The target is a bacterial DUF488 domain-containing protein: MTVRIVRLGSPRTEDEGTRIGTVRRPPRGVPKAEFASGNWYDVWYPNLAPSLETMKLGQAAASPEQWRAFEKQYKSEMSTPETSRTIELLATLSRQSNFSVGCYCEDEAHCHRSILRHLLEQAGADVHP

The starting binder is a nanobody, numbered sequentially along its chain: EVQLVESGGGLVQPGGSLRLSCAASGFTLKKYSMAWFRQAPGKEREFVAESYSDDSTEYGASVVGRFTMSRDDSKNTVYLQMNSLRAEDTAVYYCAAEGDDNGFGKMDYWGQGTLVTVSS

Predicted starting complex, target first:
């Protein structure tokens, strides 16, 4: 059993399980009835998304130093009791069931889901490669 | 070639108003998220405002209630109306564009910036 880190909107794998959208907003231009059938997500969970200002810091990052500033701020937001306990919960569940978490960005390396992957790994999650 | 050209910057007194424009060429504004960022000397680039393709807008906490962003798709131009200006609004203001309205990756295009100076 494993958690996958996915791009929302991408095709599903056969045993992916529930797709959790860790994004601040639903996909624009998509009717709610099509969120699951369009492979966006099954469950919306914005509490693991970066805040608006943190997200914009990442979007404007042009250097490794600026990206590191985004990473630090997102990790800080994921250190609250609510967020850190949710990450621990997901990490535990990942060893006993299949599910995925994701965000919209094409490139994982420049998206908060790359950091969420590491936070889940640090919490003992079984993370699919 | 894609270009974003900002204009309208200048010197203004505290409490004053200024309107910035960003003219886009090389793509259709209608399909893009358009944003304003600013950078003061010695500081990191700060989010100011974003207008999405569905006409919704978001503002940075430091400017909400004072700045209004708008877009004119027929002129391929976005605007930033800045009211109640303060010394801390002094910065180079940048226009930026992203073609994936749902994506939260890096902005695809940036303008060269226009300087706004707020001083007494």

Every structure and binding outcome here comes from computation, and none from experiment.

The binder's Gly103, in CDR3, only grazes the target's Gln59. Is the G103L mutant predicted to bind more or less avidly than the parent sequence, the best design so far? Less avidly. It has no reliably modelled position on the target, perhaps because the loop needs glycine's flexibility here.

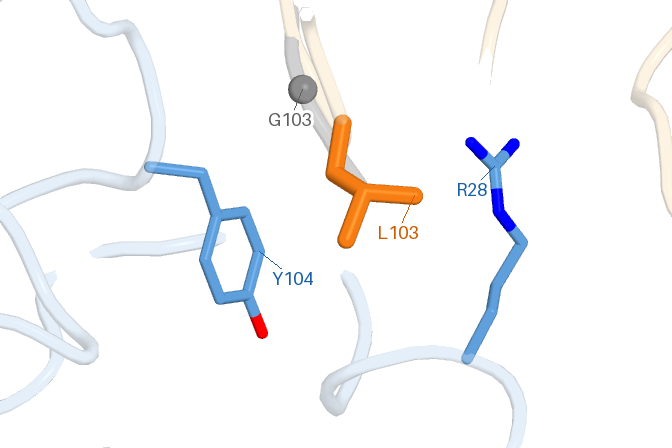
G103L near the target's Arg28 and Tyr104, with the old side chain gray, the new one orange and target residues blue. Throughout, dashed lines are the polar contacts of just the one model drawn; only those that persist from model to model count as bonds in the text.

Phe104, in the binder's CDR3, rests against the target's Met55 and Tyr104. Is predicted binding gained or reduced with F104D? Greatly reduced. No dependable complex emerges. A charged carboxylate is probably costly to bury beside these largely nonpolar side chains.

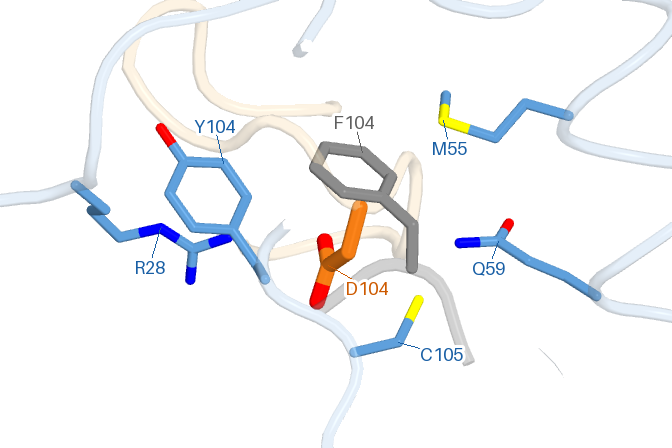
F104D with the target's Met55, Gln59 and Tyr104.

The binder's Tyr52 (CDR2) lies against the target's Arg28, and the backbone of its Gly105 (CDR3) hydrogen-bonds to the target's Gln59. What happens to predicted binding with Y52E/G105T? It weakens, and the binder shifts. Glu52 forms salt bridges with the target's Arg25 and Arg28, while Thr105 reaches the target's Trp67 and the backbone of its His110. Other contacts appear too, but the binder's Asp54 loses Arg28, and its Glu98 and Met107 lose their hydrogen bonds to Gln59. The gains apparently fail to repay the losses, though neither mutation can be singled out.

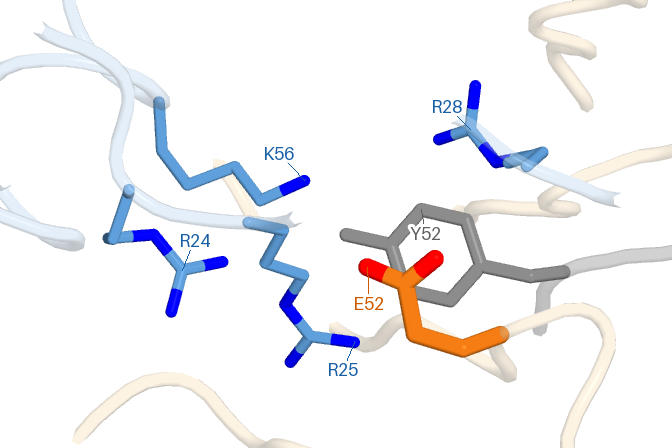
Y52E with the target's Arg24, Arg25 and Arg28.

The binder's Gly105 bonds to the target's Gln59 through its backbone. Does G105F strengthen modelled binding? No, it weakens it. The mutant's placement is uncertain, and a bulky ring may be hard to accommodate where the loop runs so close to the target.

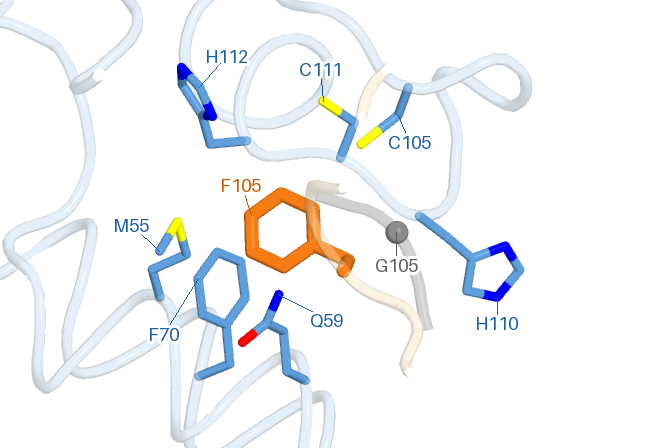
G105F with the target's Gln59, Phe70 and His110.

Leu29, in the binder's CDR1, makes no lasting contact with the target. Is L29F worth pursuing for binding? Yes, it is predicted to bind better, and it joins the parent sequence. Phe29 also stays clear of the target, so contacts do not explain the gain. The ring might steady the nanobody's own loops.

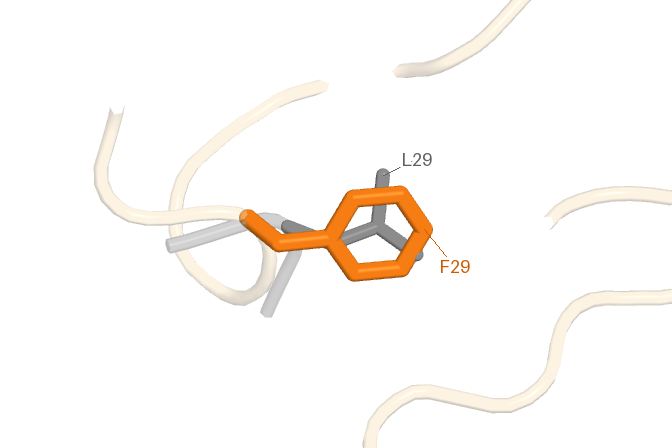
L29F, with no target residue close enough to be drawn.

In the binder's CDR3, Gly105 and Met107 both use their backbones to hydrogen-bond with the target's Gln59. True or false: G105N/M107I would outperform the parent sequence in predicted binding? True, and both mutations are carried forward. The backbone bonds survive. Asn105 also touches the target's Cys105 and bonds to the backbone of its Glu106, while Ile107 nestles against Gln59. Adding contacts while preserving the existing ones probably helps, but the pair must share the credit.

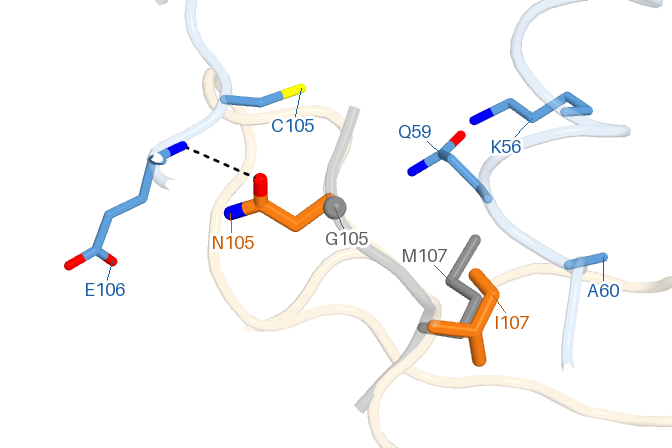
G105N/M107I with the target's Gln59, Cys105 and Glu106.

Also in the binder's CDR3, Asp100 has no persistent target contact, and Lys106 just brushes the target's Gln59 and Ala61. Is D100L/K106L expected to bind more or less avidly than the parent sequence? Much less avidly. It finds no convincing binding position, which the sparse original contacts do not explain. Replacing charged residues with greasy ones may disturb the loop's shape.

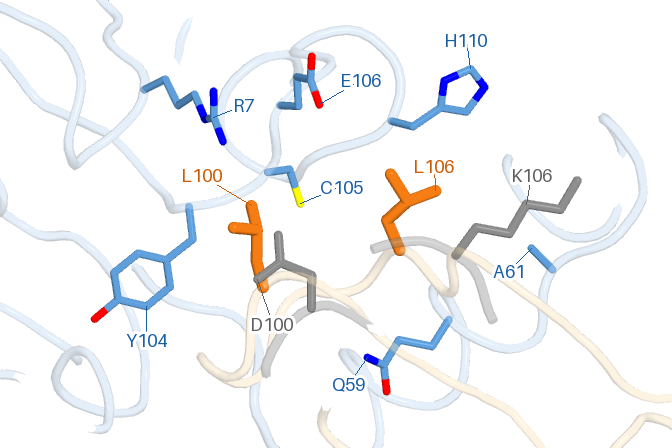
D100L/K106L with the target's Gln59, Ala61 and Glu106.

The binder's Ser56 (CDR2) hydrogen-bonds to the target's Arg28, and its Ile107 holds the target's Gln59 by a backbone bond and close packing. Is computed binding gained or reduced with S56D/I107V? Sharply reduced, with no trustworthy model of the complex. Aspartate would seem to suit an arginine, but it may crowd the binder's acidic Asp54 and Glu58. Alternatively, the shorter valine may cover Gln59 less well.

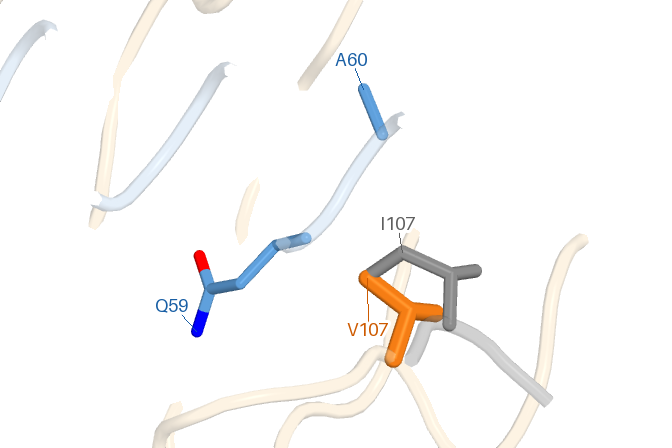
I107V with the target's Gln59 and Ala60.

Glu98, in the binder's CDR3, hydrogen-bonds to the target's Gln59. What happens to predicted binding with E98M? It is roughly unchanged, and the parent sequence keeps Glu98. Met98 hardly meets Gln59. Around the target's arginines, the binder's Asp100 gains a salt bridge to Arg28 and its Ser56 bonds to Arg25, while its Asp54 and Asp101 lose their contacts with Arg28. The Glu98 bond appears dispensable, or else these changes offset its loss.

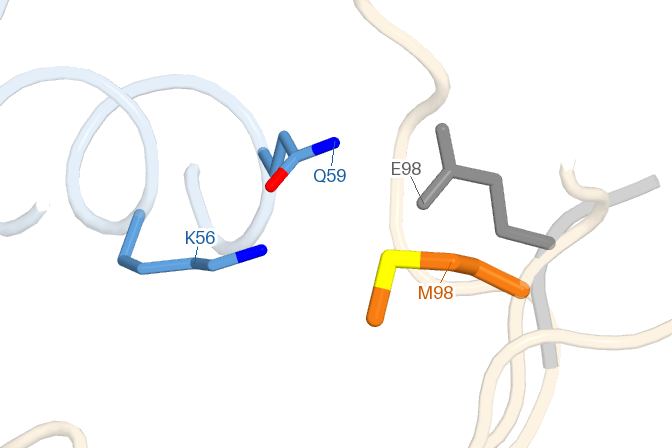
E98M with the target's Lys56 and Gln59.

The binder's Glu58 (CDR2) forms salt bridges with the target's Arg24 and Arg25 and touches its Leu52, while the binder's Asp101 (CDR3) leans on the target's Arg28. Does E58K/D101G strengthen modelled binding? No, it weakens it greatly, leaving the binder's position unresolved. Lysine would bring positive charge to an already positive patch, a likely source of repulsion, although losing the aspartate may also matter.

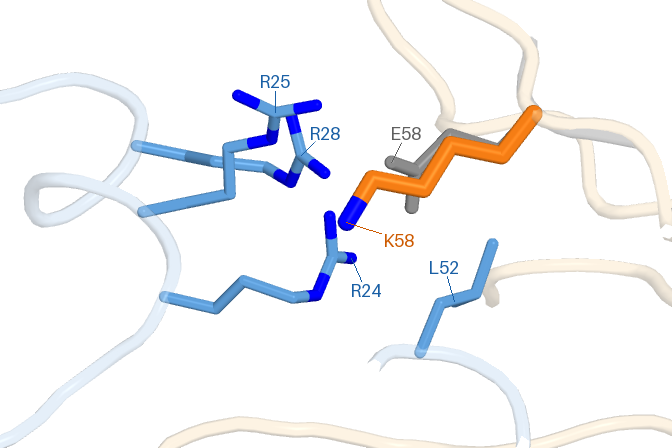
E58K, overlaid on the parent's pose, with the target's Arg24, Arg25 and Leu52.

The binder's Phe104 now rests against the target's Met55. Is F104G worth pursuing for binding? Yes, it is predicted to bind better, and the parent sequence takes on Gly104. The glycine only skims the target's Met55, Gln59, Cys105 and His110, so extra packing cannot explain the gain. Removing the ring may let CDR3 settle more comfortably. This suggests that the earlier aspartate suffered from what it introduced, more than from the missing ring.

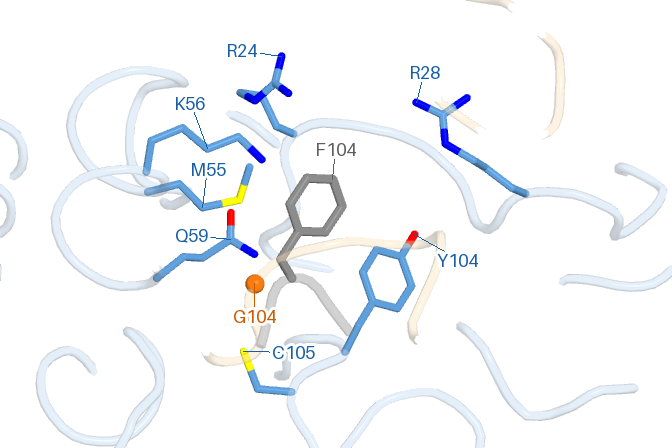
F104G with the target's Met55, Gln59 and Cys105.

Asn102, in the binder's CDR3, sits against the target's Pro27 and Tyr104 and hydrogen-bonds to the backbone of its Arg28. True or false: N102Y would outperform the parent sequence in predicted binding? False, it would underperform. Tyr102 spreads over the target's Pro27, Arg28, Trp40 and Tyr104, and the binder's Ser56 gains a bond to Arg25, but the bond to the Arg28 backbone disappears. A well-placed amide seems worth more here than a broad aromatic surface.

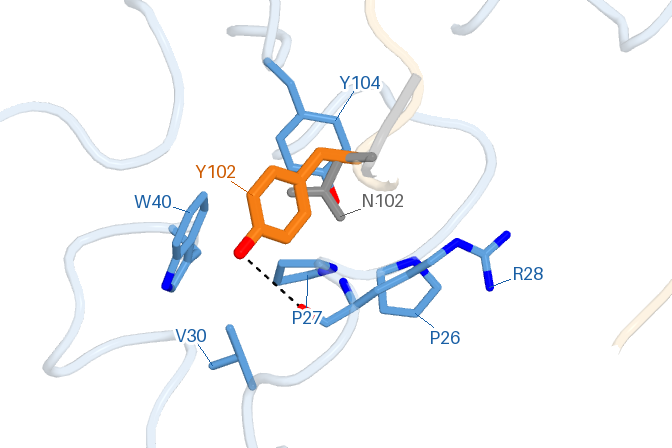
N102Y with the target's Pro27, Arg28, Trp40 and Tyr104.

The binder's Glu58 pairs with the target's Arg24 and Arg25, beside its Leu52. Is E58W predicted to bind more or less avidly than the parent sequence? Far less avidly, and no reliable arrangement is found. Tryptophan can stack against arginine, but it cannot supply the negative charge that this patch appears to need.

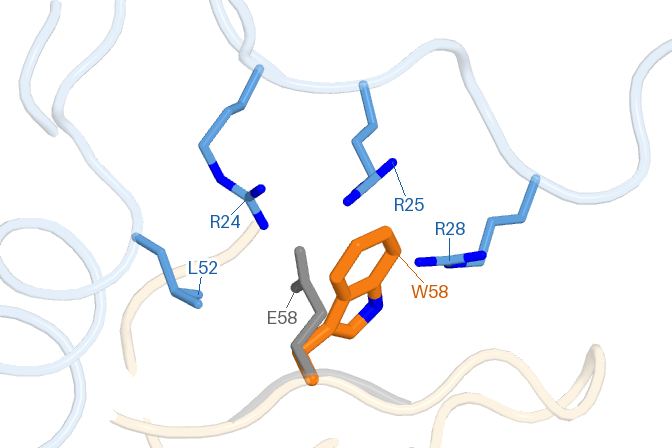
E58W, overlaid on the parent's pose, with the target's Arg24, Arg25 and Leu52.

The binder's Asn102 contacts the target's Pro27, Tyr104 and Arg28 backbone. Is computed binding gained or reduced with N102A? Greatly reduced. Ala102 keeps only the contact with Tyr104, and the binder's Asn105 loses its bonds to the target's Gln59 and Glu106. In CDR2, Asp54 trades the target's Arg28 for Arg25, which Ser56 also reaches. Both tyrosine and alanine forfeit the amide's hydrogen bond, but alanine sacrifices packing as well, which may explain its larger cost.

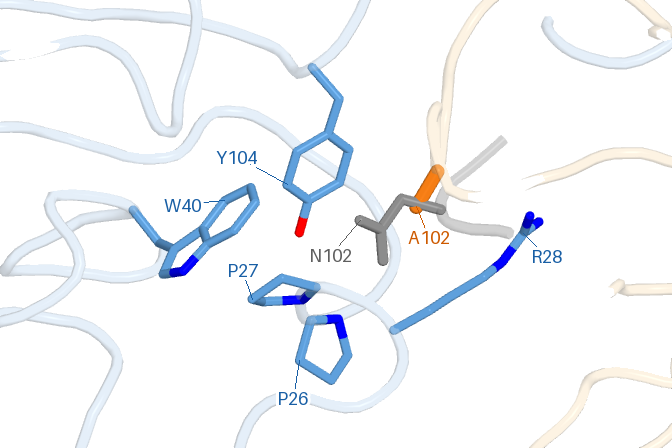
N102A with the target's Pro27, Arg28 and Tyr104.

The binder's Asn105 and Ile107 hold the target's Gln59, with Asn105 also reaching the target's Cys105 and Glu106. What happens to predicted binding with N105L/I107F? It becomes much weaker, and the complex cannot be modelled with assurance. Leucine lacks asparagine's hydrogen-bonding amide, and phenylalanine may be too bulky beside Gln59. Either or both could be responsible.

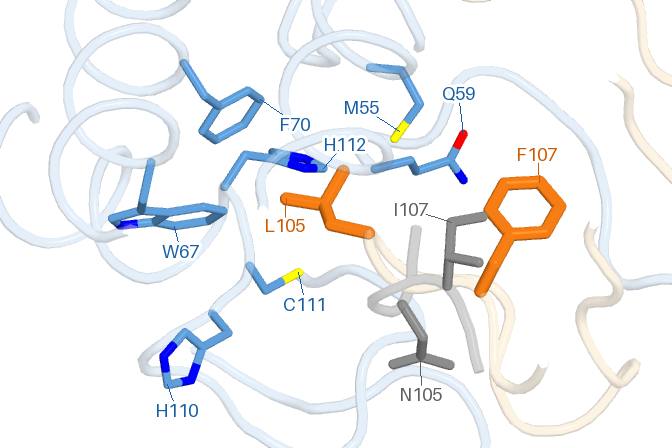
N105L/I107F with the target's Met55, Gln59 and Trp67.

The binder's Glu50 (CDR2) forms a salt bridge with the target's Lys56, and its Asp101 touches the target's Arg28 and bonds to it through the binder's backbone. Does E50P/D101S strengthen modelled binding? No, it weakens it severely, and no credible binding position remains. Both mutations remove an acid near a basic target residue, and proline may also distort the strand that carries it. Their effects cannot be separated.

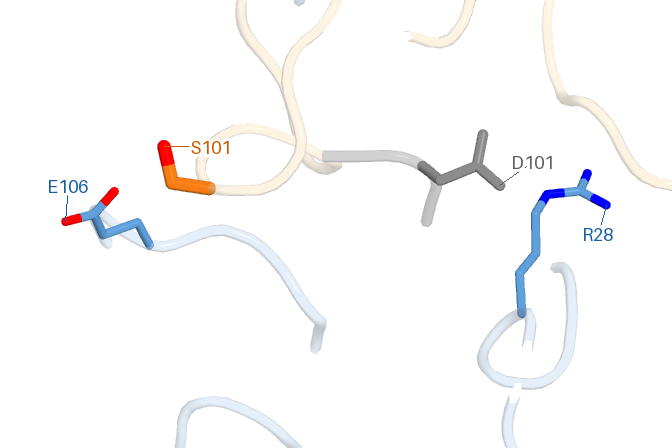
D101S, overlaid on the parent's pose, with the target's Arg28 and Glu106.

The binder's Ser56 hydrogen-bonds to the target's Arg28, while its Gly104 lightly touches the target's Met55, Gln59, Cys105 and His110. Is S56A/G104V worth pursuing for binding? No, it is predicted to bind far worse. Val104 settles against the target's Met55 and Tyr104, but Ala56 makes no lasting contact and the binder's Asp101 loses its backbone bond to Arg28. The missing hydroxyl, a loop stiffened by valine, or both may loosen the grip on Arg28.

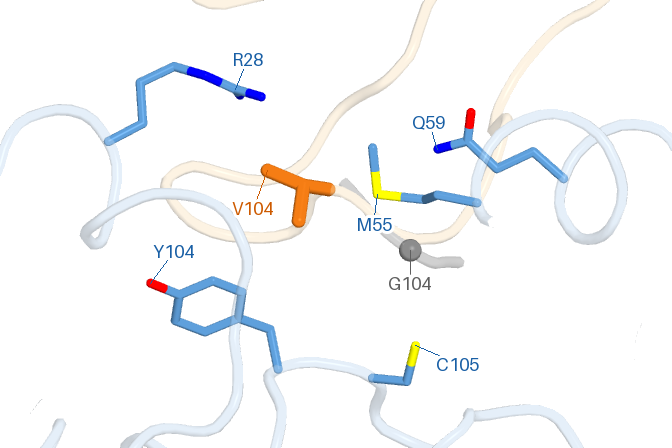
G104V with the target's Arg28, Met55 and Tyr104.

In the parent sequence, Glu58 bridges the target's Arg24 and Arg25 and touches its Leu52. True or false: E58V would outperform the parent sequence in predicted binding? False, it would fall far short, with no dependable placement on the target. A small neutral side chain fares poorly, as the large one did, which points to the lost carboxylate as the likely cause.

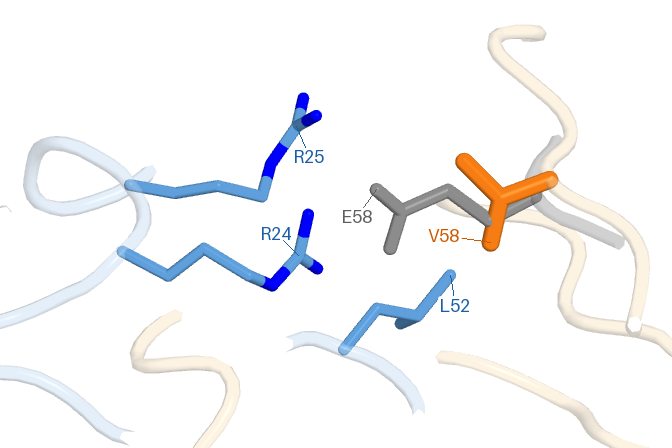
E58V with the target's Arg24, Arg25 and Leu52.

The best design overall carries L29F/F104G/G105N/M107I. Its interface is modelled with confidence, and it is predicted to bind far better than the starting nanobody.

Its sequence is: EVQLVESGGGLVQPGGSLRLSCAASGFTFKKYSMAWFRQAPGKEREFVAESYSDDSTEYGASVVGRFTMSRDDSKNTVYLQMNSLRAEDTAVYYCAAEGDDNGGNKIDYWGQGTLVTVSS

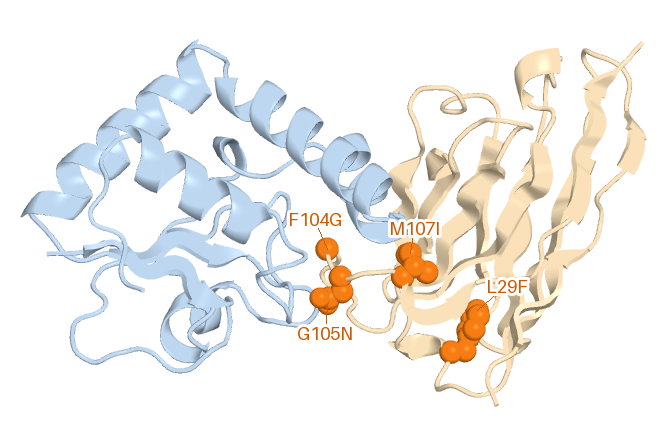
The whole final complex, with the target pale blue, the binder pale orange and side chains that differ from the start as orange spheres.

For this target, the predictions favor acidic and polar side chains facing the loop that bears Arg24, Arg25 and Arg28. The clearest requirement is the binder's Glu58, paired with Arg24 and Arg25. The binder's Tyr52, Asp54, Ser56 and Asp101 surround Arg28, although none is tested alone. At binder position 102, asparagine is preferred, probably because it both fits against the target's Pro27 and Tyr104 and bonds to the Arg28 backbone.

Along the target's helical stretch from Leu52 to Ala60, the modelled interface relies on the aromatic framework residues Phe37, Phe47 and Trp110, with the binder's Glu50 meeting the target's Lys56. The target's Gln59 is held by the backbone of binder positions 105 and 107, where asparagine and isoleucine are favored as a pair, while the binder's Glu98 looks replaceable. The predictions also favor glycine at binder positions 103 and 104 and, away from the interface, phenylalanine at 29. They argue against removing the binder's negative charge at 58, placing an acid at 104, or putting large hydrophobic side chains at 102, 103 or 105.